Client: The target is a PadR family transcriptional regulator from Micrococcales: MGTYLRSTPALCDVLKALLESTDGLWGLRISVLTGRPTGTVYPLLERLERERLVESRWDLDGDRPGPPRRLYQLTATGHEWARKKTTDGCR

The starting antibody Fv, numbered sequentially along each chain, is: VH: QVQLVQSGAEVKKPGASVKVSCKASGYTSTSYNSNWVRQAPRQGLEWMGMIRYSGGTIRYAQKFKDRVTMTRDTSTSTVYMELSSLRSEDTAVYYCARTVFDDENGEFPAYWGQGTLVTVSS VL: DIVMTQTPLSLSVTPGQPASISCRSSESFRFSGDYGSLYWYLHKPGQPPQLLIYLGSYRASGVPDRFSGSGSGTDFTLKISRVEAEDVGVYYCMQDFSSPQTFGGGTKVEIK

Here is the predicted structure of the unmutated complex.
Amino acid sequence: MGTYLRSTPALCDVLKALLESTDGLWGLRISVLTGRPTGTVYPLLERLERERLVESRWDLDGDRPGPPRRLYQLTATGHEWARKKTTDGCR
Amino acid sequence: QVQLVQSGAEVKKPGASVKVSCKASGYTSTSYNSNWVRQAPRQGLEWMGMIRYSGGTIRYAQKFKDRVTMTRDTSTSTVYMELSSLRSEDTAVYYCARTVFDDENGEFPAYWGQGTLVTVSS
Amino acid sequence: DIVMTQTPLSLSVTPGQPASISCRSSESFRFSGDYGSLYWYLHKPGQPPQLLIYLGSYRASGVPDRFSGSGSGTDFTLKISRVEAEDVGVYYCMQDFSSPQTFGGGTKVEIK
């Protein structure tokens, strides 16, 4: 019941990026890939995580410069939901 | 390593259109976004819109949405910005740019084309 | 649209002395996660703009450590610990928190 999300172009862009990912993506990378600003991307990721369609974890593998990365990935339920959403509901 | 090379300066009359090209070299990613930013004389920088090179998603600033068209040619790694119904206040240097840092392995830093001066005069 | 207000409009600095540039946004950059989508650019005469600082506080590659960015919410600062001749130009803050991207009005830095 908590899976209702309005189909916006921004939501669809974020879902397509996550569907194409094999290892998860961090919010800034999703912002770059979608061309959507961070003030759009992060609230969507937070809502998707509250709905258990996305999960997140810290990327512990890097000594790379720049900010630490919080990786977001579709859950099994989220993957099926996102696939249907982007096939049928994304204009 | 990556270069954005823009087309040359143009002089236009009010009411005409201008089409500025921006060719990328050194890019290996299909995910880059090309922003268009302009600077009128003695003024600051103004974002006009963006086109995602891969897939062609486009967003225009509200101020320009009725007069601007952005397109891409994937075979030549070139994006275009066309501004129609030119007015004297459209006199500016027009830049194509990646305006935000992409931290994917540090390969795609922010960088800007050299700029294209468009002069609109009667 | 988010309005970015820079102060001062210009400053004249003796070489070797510090400089500080302020940028205030009309809306708070607030989200879960960490960083304001706040960028600092230097626009030198005859060159395209050059990125100095991304995400409020991270230096772009090749930028000297005399440049630092700080701030959060609505108030952001670029500091130059020791101004050098090559630092002359117009400094801009830019936000990518909300569409459209918007720039501050610029701060012209000159050597006294």

Consultant: Every structure and outcome here is a computed prediction, with nothing measured.

Client: What does light F97K do to the starting design?

Consultant: It is strongly disfavored by the calculation. Light Phe97, in CDR-L3, rests against target Gly39, and their backbones share a hydrogen bond. With lysine, no reliable binding arrangement emerges. Glycine leaves the target's backbone exposed, a surface that may suit a flat ring better than a flexible, charged chain.

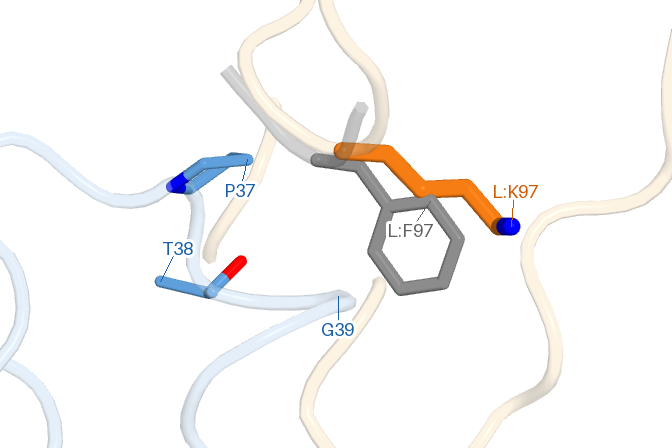
Light F97K laid onto the earlier pose near target Pro37, Thr38 and Gly39, with the old side chain gray, the new one orange and target residues blue. Throughout, dashed lines are the polar contacts of just the one model drawn; the discussion ignores those that don't recur across predictions.

Client: What about light S99N?

Consultant: This candidate underperforms in silico. Light Ser99 sits against target Pro37, which asparagine only grazes, and heavy Asp103 loses its hydrogen bond to target Trp26. The larger amide may fit poorly beside the proline. The starting design remains the template, meaning the best design so far, on which each candidate is built.

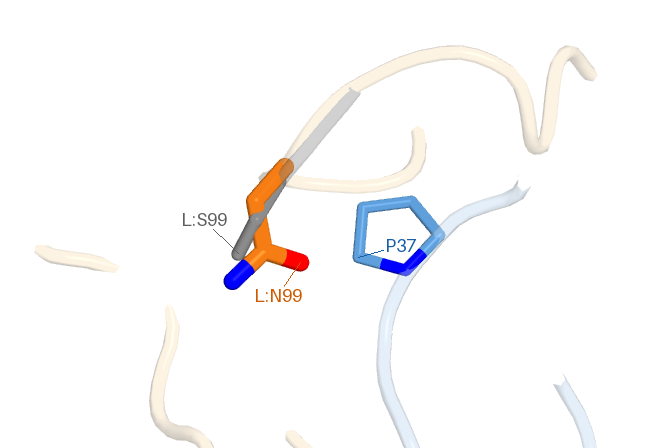
Light S99N beside target Pro37.

Client: And light G33D, in CDR-L1?

Consultant: The swap is predicted to be harmless but no improvement, so it is left out. Glycine has no stable contact, whereas aspartate hydrogen bonds to target Trp26 and Tyr42 and touches Trp58. However, heavy Asp103 loses its hydrogen bonds to target Trp26 and Arg69, so gains and losses may cancel.

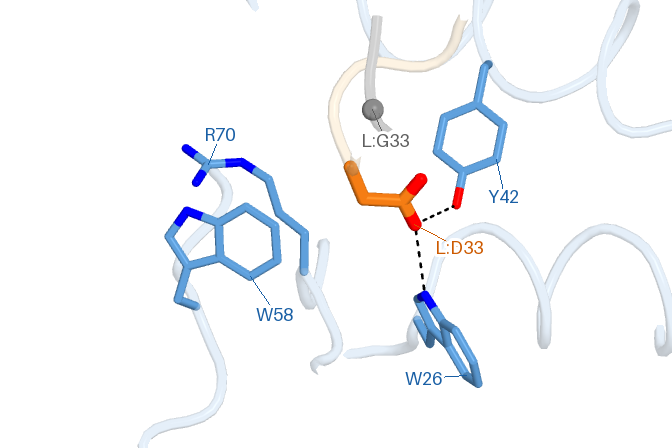
Light G33D with target Trp26, Tyr42, Trp58 and Arg70.

Client: How do light D96Y and light S99V fare together?

Consultant: They are predicted to be very harmful. In the template, light Asp96 skims target Ser31, Pro37 and Thr38, while light Ser99 meets that same proline. The candidate has no dependable placement on the target. Added bulk may crowd this spot, but neither swap can be blamed alone.

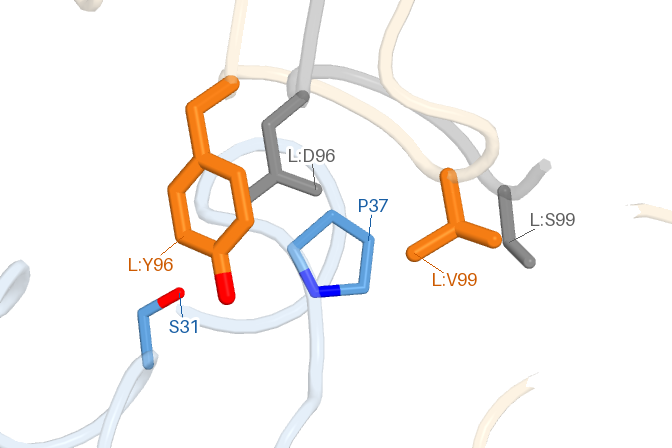
Light D96Y and light S99V near target Ser31 and Pro37.

Client: What happens with light F97W?

Consultant: It underperforms badly in silico. Tryptophan keeps phenylalanine's contact and backbone hydrogen bond with target Gly39 and also reaches Thr38, to which light Asp96 gains a backbone hydrogen bond. These contacts do not explain the drop, and they show that touching more of the target need not improve a design.

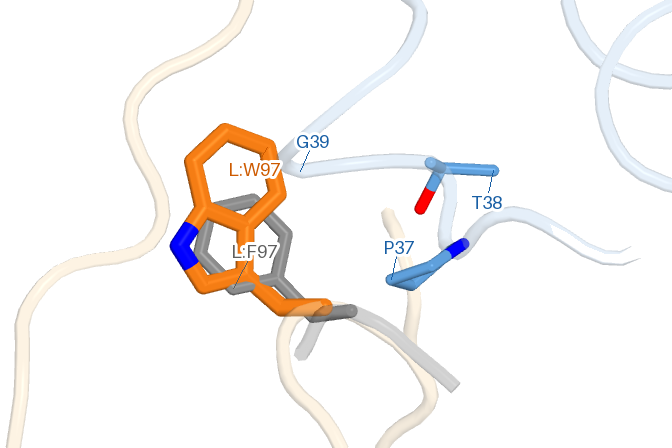
Light F97W beside target Pro37, Thr38 and Gly39.

Client: And heavy D103H combined with light F97Y?

Consultant: The calculation heavily disfavors the pair. In the template, heavy Asp103 hydrogen bonds to target Trp26 and, through its backbone, to Arg69, while light Phe97 covers target Gly39. The candidate yields no trustworthy complex. Losing the negative charge or adding a ring hydroxyl could each be responsible.

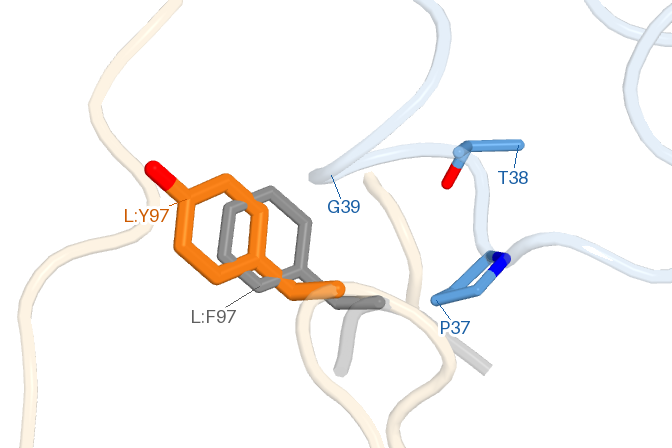
Light F97Y with target Pro37, Thr38 and Gly39.

Client: What about heavy R52I combined with light F31D?

Consultant: This pair is predicted to be helpful, and both swaps enter the template. Heavy Arg52 hydrogen bonds to the backbone of target Leu33; isoleucine instead lies against Thr34 and Gly35. Light Phe31 leans on target Tyr42, whereas aspartate only brushes Pro43.

The binder also repositions. Heavy Phe101 now meets target Trp26 and Arg29, and heavy Asp103 trades its hydrogen bond with Trp26 for a salt bridge with Arg29. A more negative binder may suit this arginine-rich site, though the swaps' contributions cannot be separated.

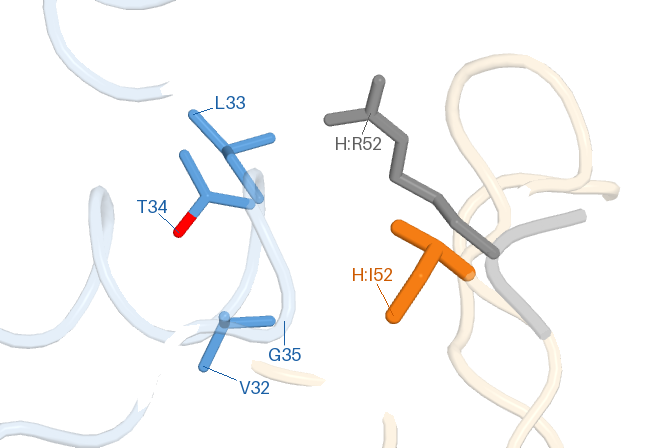
Heavy R52I alongside target Val32, Leu33, Thr34 and Gly35.

Client: How does that template respond to light Y54E with light Y58R?

Consultant: The candidate is strongly disfavored. Light Tyr58, in CDR-L2, lies over target Gly66 and Pro67, with light Tyr54 of the framework at their edge. Glutamate makes no lasting contact, and the new arginine sits near target Arg64 as the binder moves. Lost ring packing and repulsion between positive charges are both plausible causes.

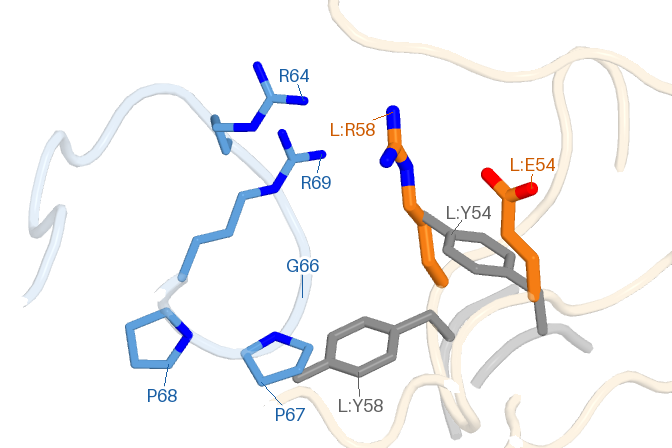
Light Y54E and light Y58R near target Arg64, Gly66, Pro67 and Pro68.

Client: What does light Y58V do by itself?

Consultant: It is predicted to be harmful. Tyrosine covers target Gly66 and Pro67, but valine scarcely reaches the proline, probably because it is too short. The salt bridge from heavy Asp103 to target Arg69 also goes, as does the hydrogen bond from light Tyr35 to the backbone of target Pro68.

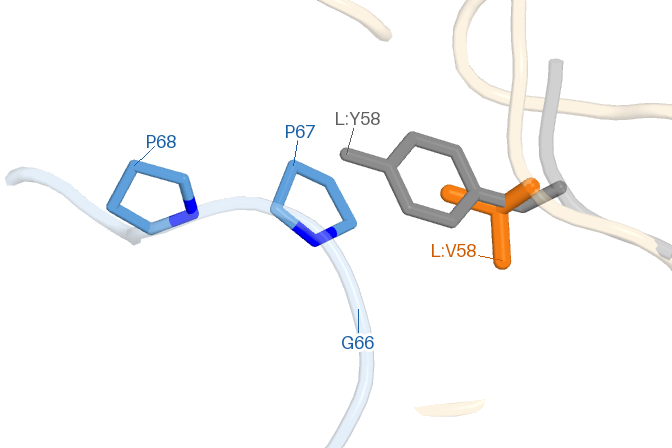
Light Y58V beside target Gly66, Pro67 and Pro68.

Client: And heavy N105D, in CDR-H3?

Consultant: It performs about the same in silico, so the template stays. Asparagine grazes target Pro65, and aspartate holds no contact. Nearby, target Arg29 changes salt bridge partners from heavy Asp103 to heavy Asp102, and heavy Phe101 leaves target Trp26 and Arg29. The loop seems to rearrange without net benefit.

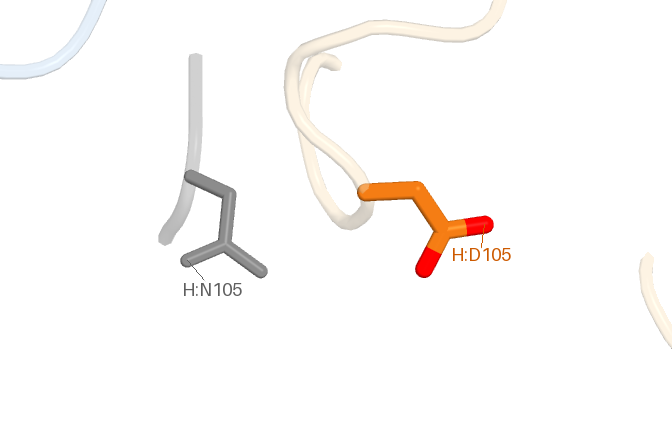
Heavy N105D, with the old binder laid onto the new pose and no target residue close enough to draw.

Client: How does light Y58K compare?

Consultant: It falls far below the template in the calculation. Lysine gives up tyrosine's hold on target Gly66 and Pro67 for a faint touch of Pro68. The binder shifts, and both heavy Phe101 and light Tyr35 lose their packing against target Trp26. Length apparently cannot substitute for the ring.

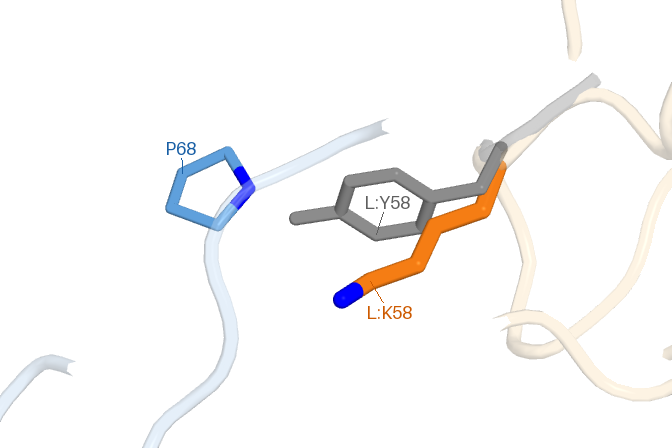
Light Y58K near target Pro68, with the old binder laid onto the new pose.

Client: What about light Y35I?

Consultant: This swap is predicted to be harmless, with no gain, and is not kept. Tyrosine contacts target Trp26 and Pro67 and hydrogen bonds to Trp26 and the Pro68 backbone. Isoleucine settles against target Tyr42 instead, while light Leu55 picks up target Pro67, which may compensate.

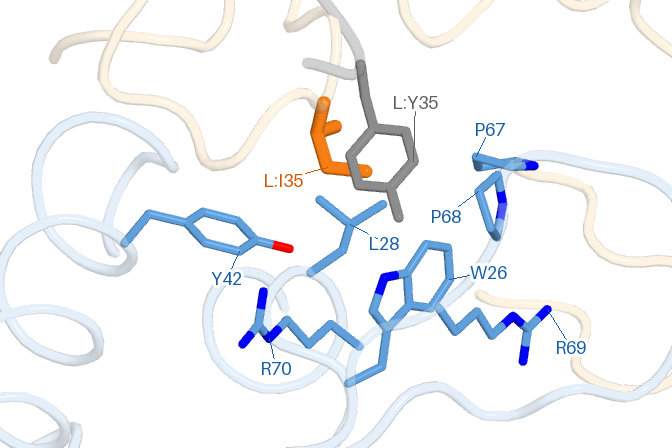
Light Y35I among target Trp26, Tyr42, Pro67 and Pro68.

Client: And light Y58I?

Consultant: It underperforms by a wide margin in silico. Like tyrosine, isoleucine contacts target Gly66 and Pro67, although heavy Ile52 loses target Thr34. That hardly accounts for so large a drop. Aromatic rings often stack well on proline, and a branched side chain may be a poor imitation.

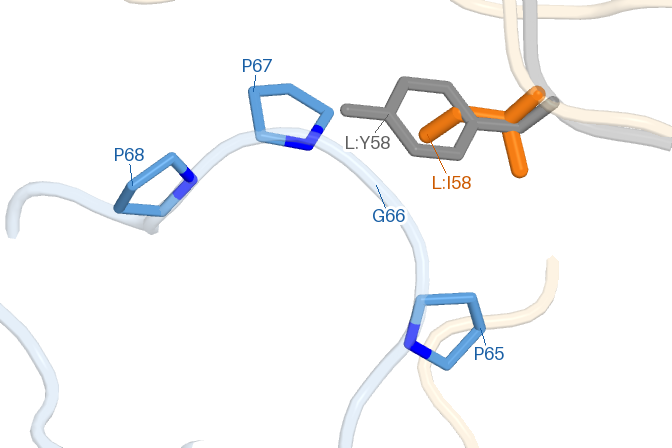
Light Y58I beside target Pro65, Gly66, Pro67 and Pro68.

Client: What if light Y35I comes with light F97W?

Consultant: The combination is predicted to be very harmful. Isoleucine again exchanges tyrosine's contacts for target Tyr42. Tryptophan still touches target Gly39, but the backbone hydrogen bond is gone and the binder sits differently. Since light F97W alone is strongly disfavored and light Y35I alone is neutral, tryptophan is the likelier cause.

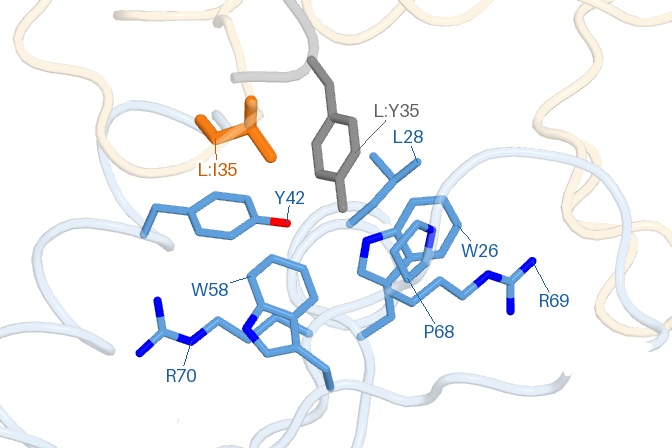
Light Y35I with target Trp26, Tyr42, Trp58 and Pro68.

Client: What does light Q101Y do?

Consultant: It outperforms the template in silico and is carried forward. Glutamine at this CDR-L3 position has no stable contact, while tyrosine just reaches target Gly35 and Pro37. Heavy Met50 and heavy Arg59 also close onto target Gly35. The ring's own contact is slight, so it may work by supporting those heavy chain neighbors.

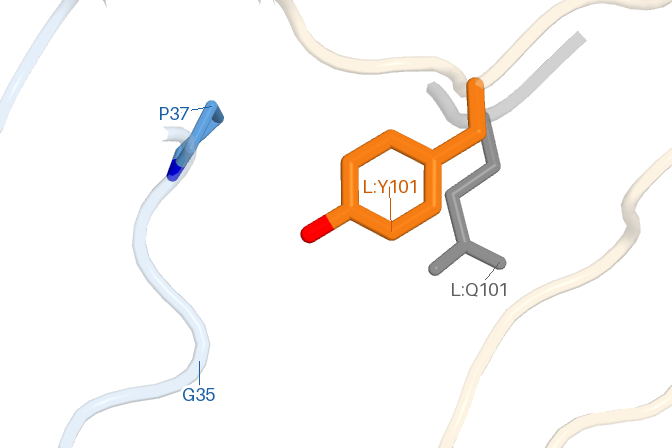
Light Q101Y near target Gly35 and Pro37.

Client: Which design is best overall?

Consultant: The one carrying heavy R52I, light F31D and light Q101Y. The calculation favors it greatly over the start, and its interface is predicted with confidence.

Its sequence is: VH: QVQLVQSGAEVKKPGASVKVSCKASGYTSTSYNSNWVRQAPRQGLEWMGMIIYSGGTIRYAQKFKDRVTMTRDTSTSTVYMELSSLRSEDTAVYYCARTVFDDENGEFPAYWGQGTLVTVSS VL: DIVMTQTPLSLSVTPGQPASISCRSSESFRDSGDYGSLYWYLHKPGQPPQLLIYLGSYRASGVPDRFSGSGSGTDFTLKISRVEAEDVGVYYCMQDFSSPYTFGGGTKVEIK

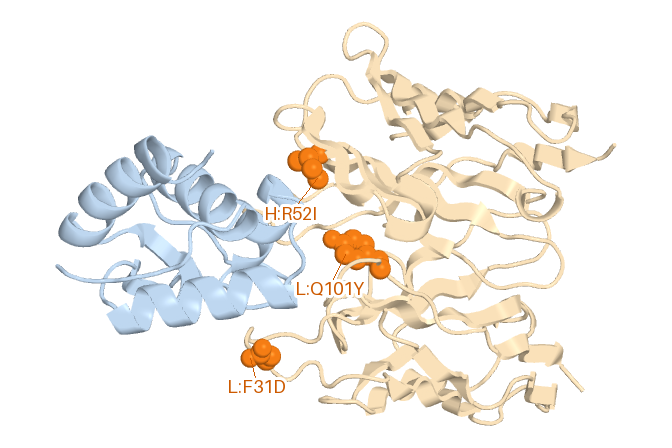
The whole final complex, with the target pale blue, the binder pale orange and side chains that differ from the start as orange spheres.

Client: So what does this target want from a binder?

Consultant: The predictions favor aromatic rings against its glycine and proline surfaces. The clearest cases are tyrosine at light 58, over target Gly66 and Pro67, and phenylalanine at light 97, with its backbone hydrogen bond to target Gly39. Around target Gly35, they favor tyrosine at light 101 and nonpolar isoleucine at heavy 52, the latter assessed only together with aspartate at light 31.

In the modelled interface, heavy Phe101 also covers target Trp26, Leu28, Arg29 and Val32, and acidic heavy Asp103 pairs with target Arg29 and Arg69, though no single swap tests either. Light 35 accepts tyrosine or isoleucine, and light 99 does better with small serine than with asparagine.

The calculations argue against valine, isoleucine or a positive charge at light 58, and lysine or tryptophan at light 97. They also disfavor light D96Y paired with light S99V, and heavy D103H paired with light F97Y. Negative charge alone is not enough, since aspartate at light 33 or heavy 105 brings no predicted gain.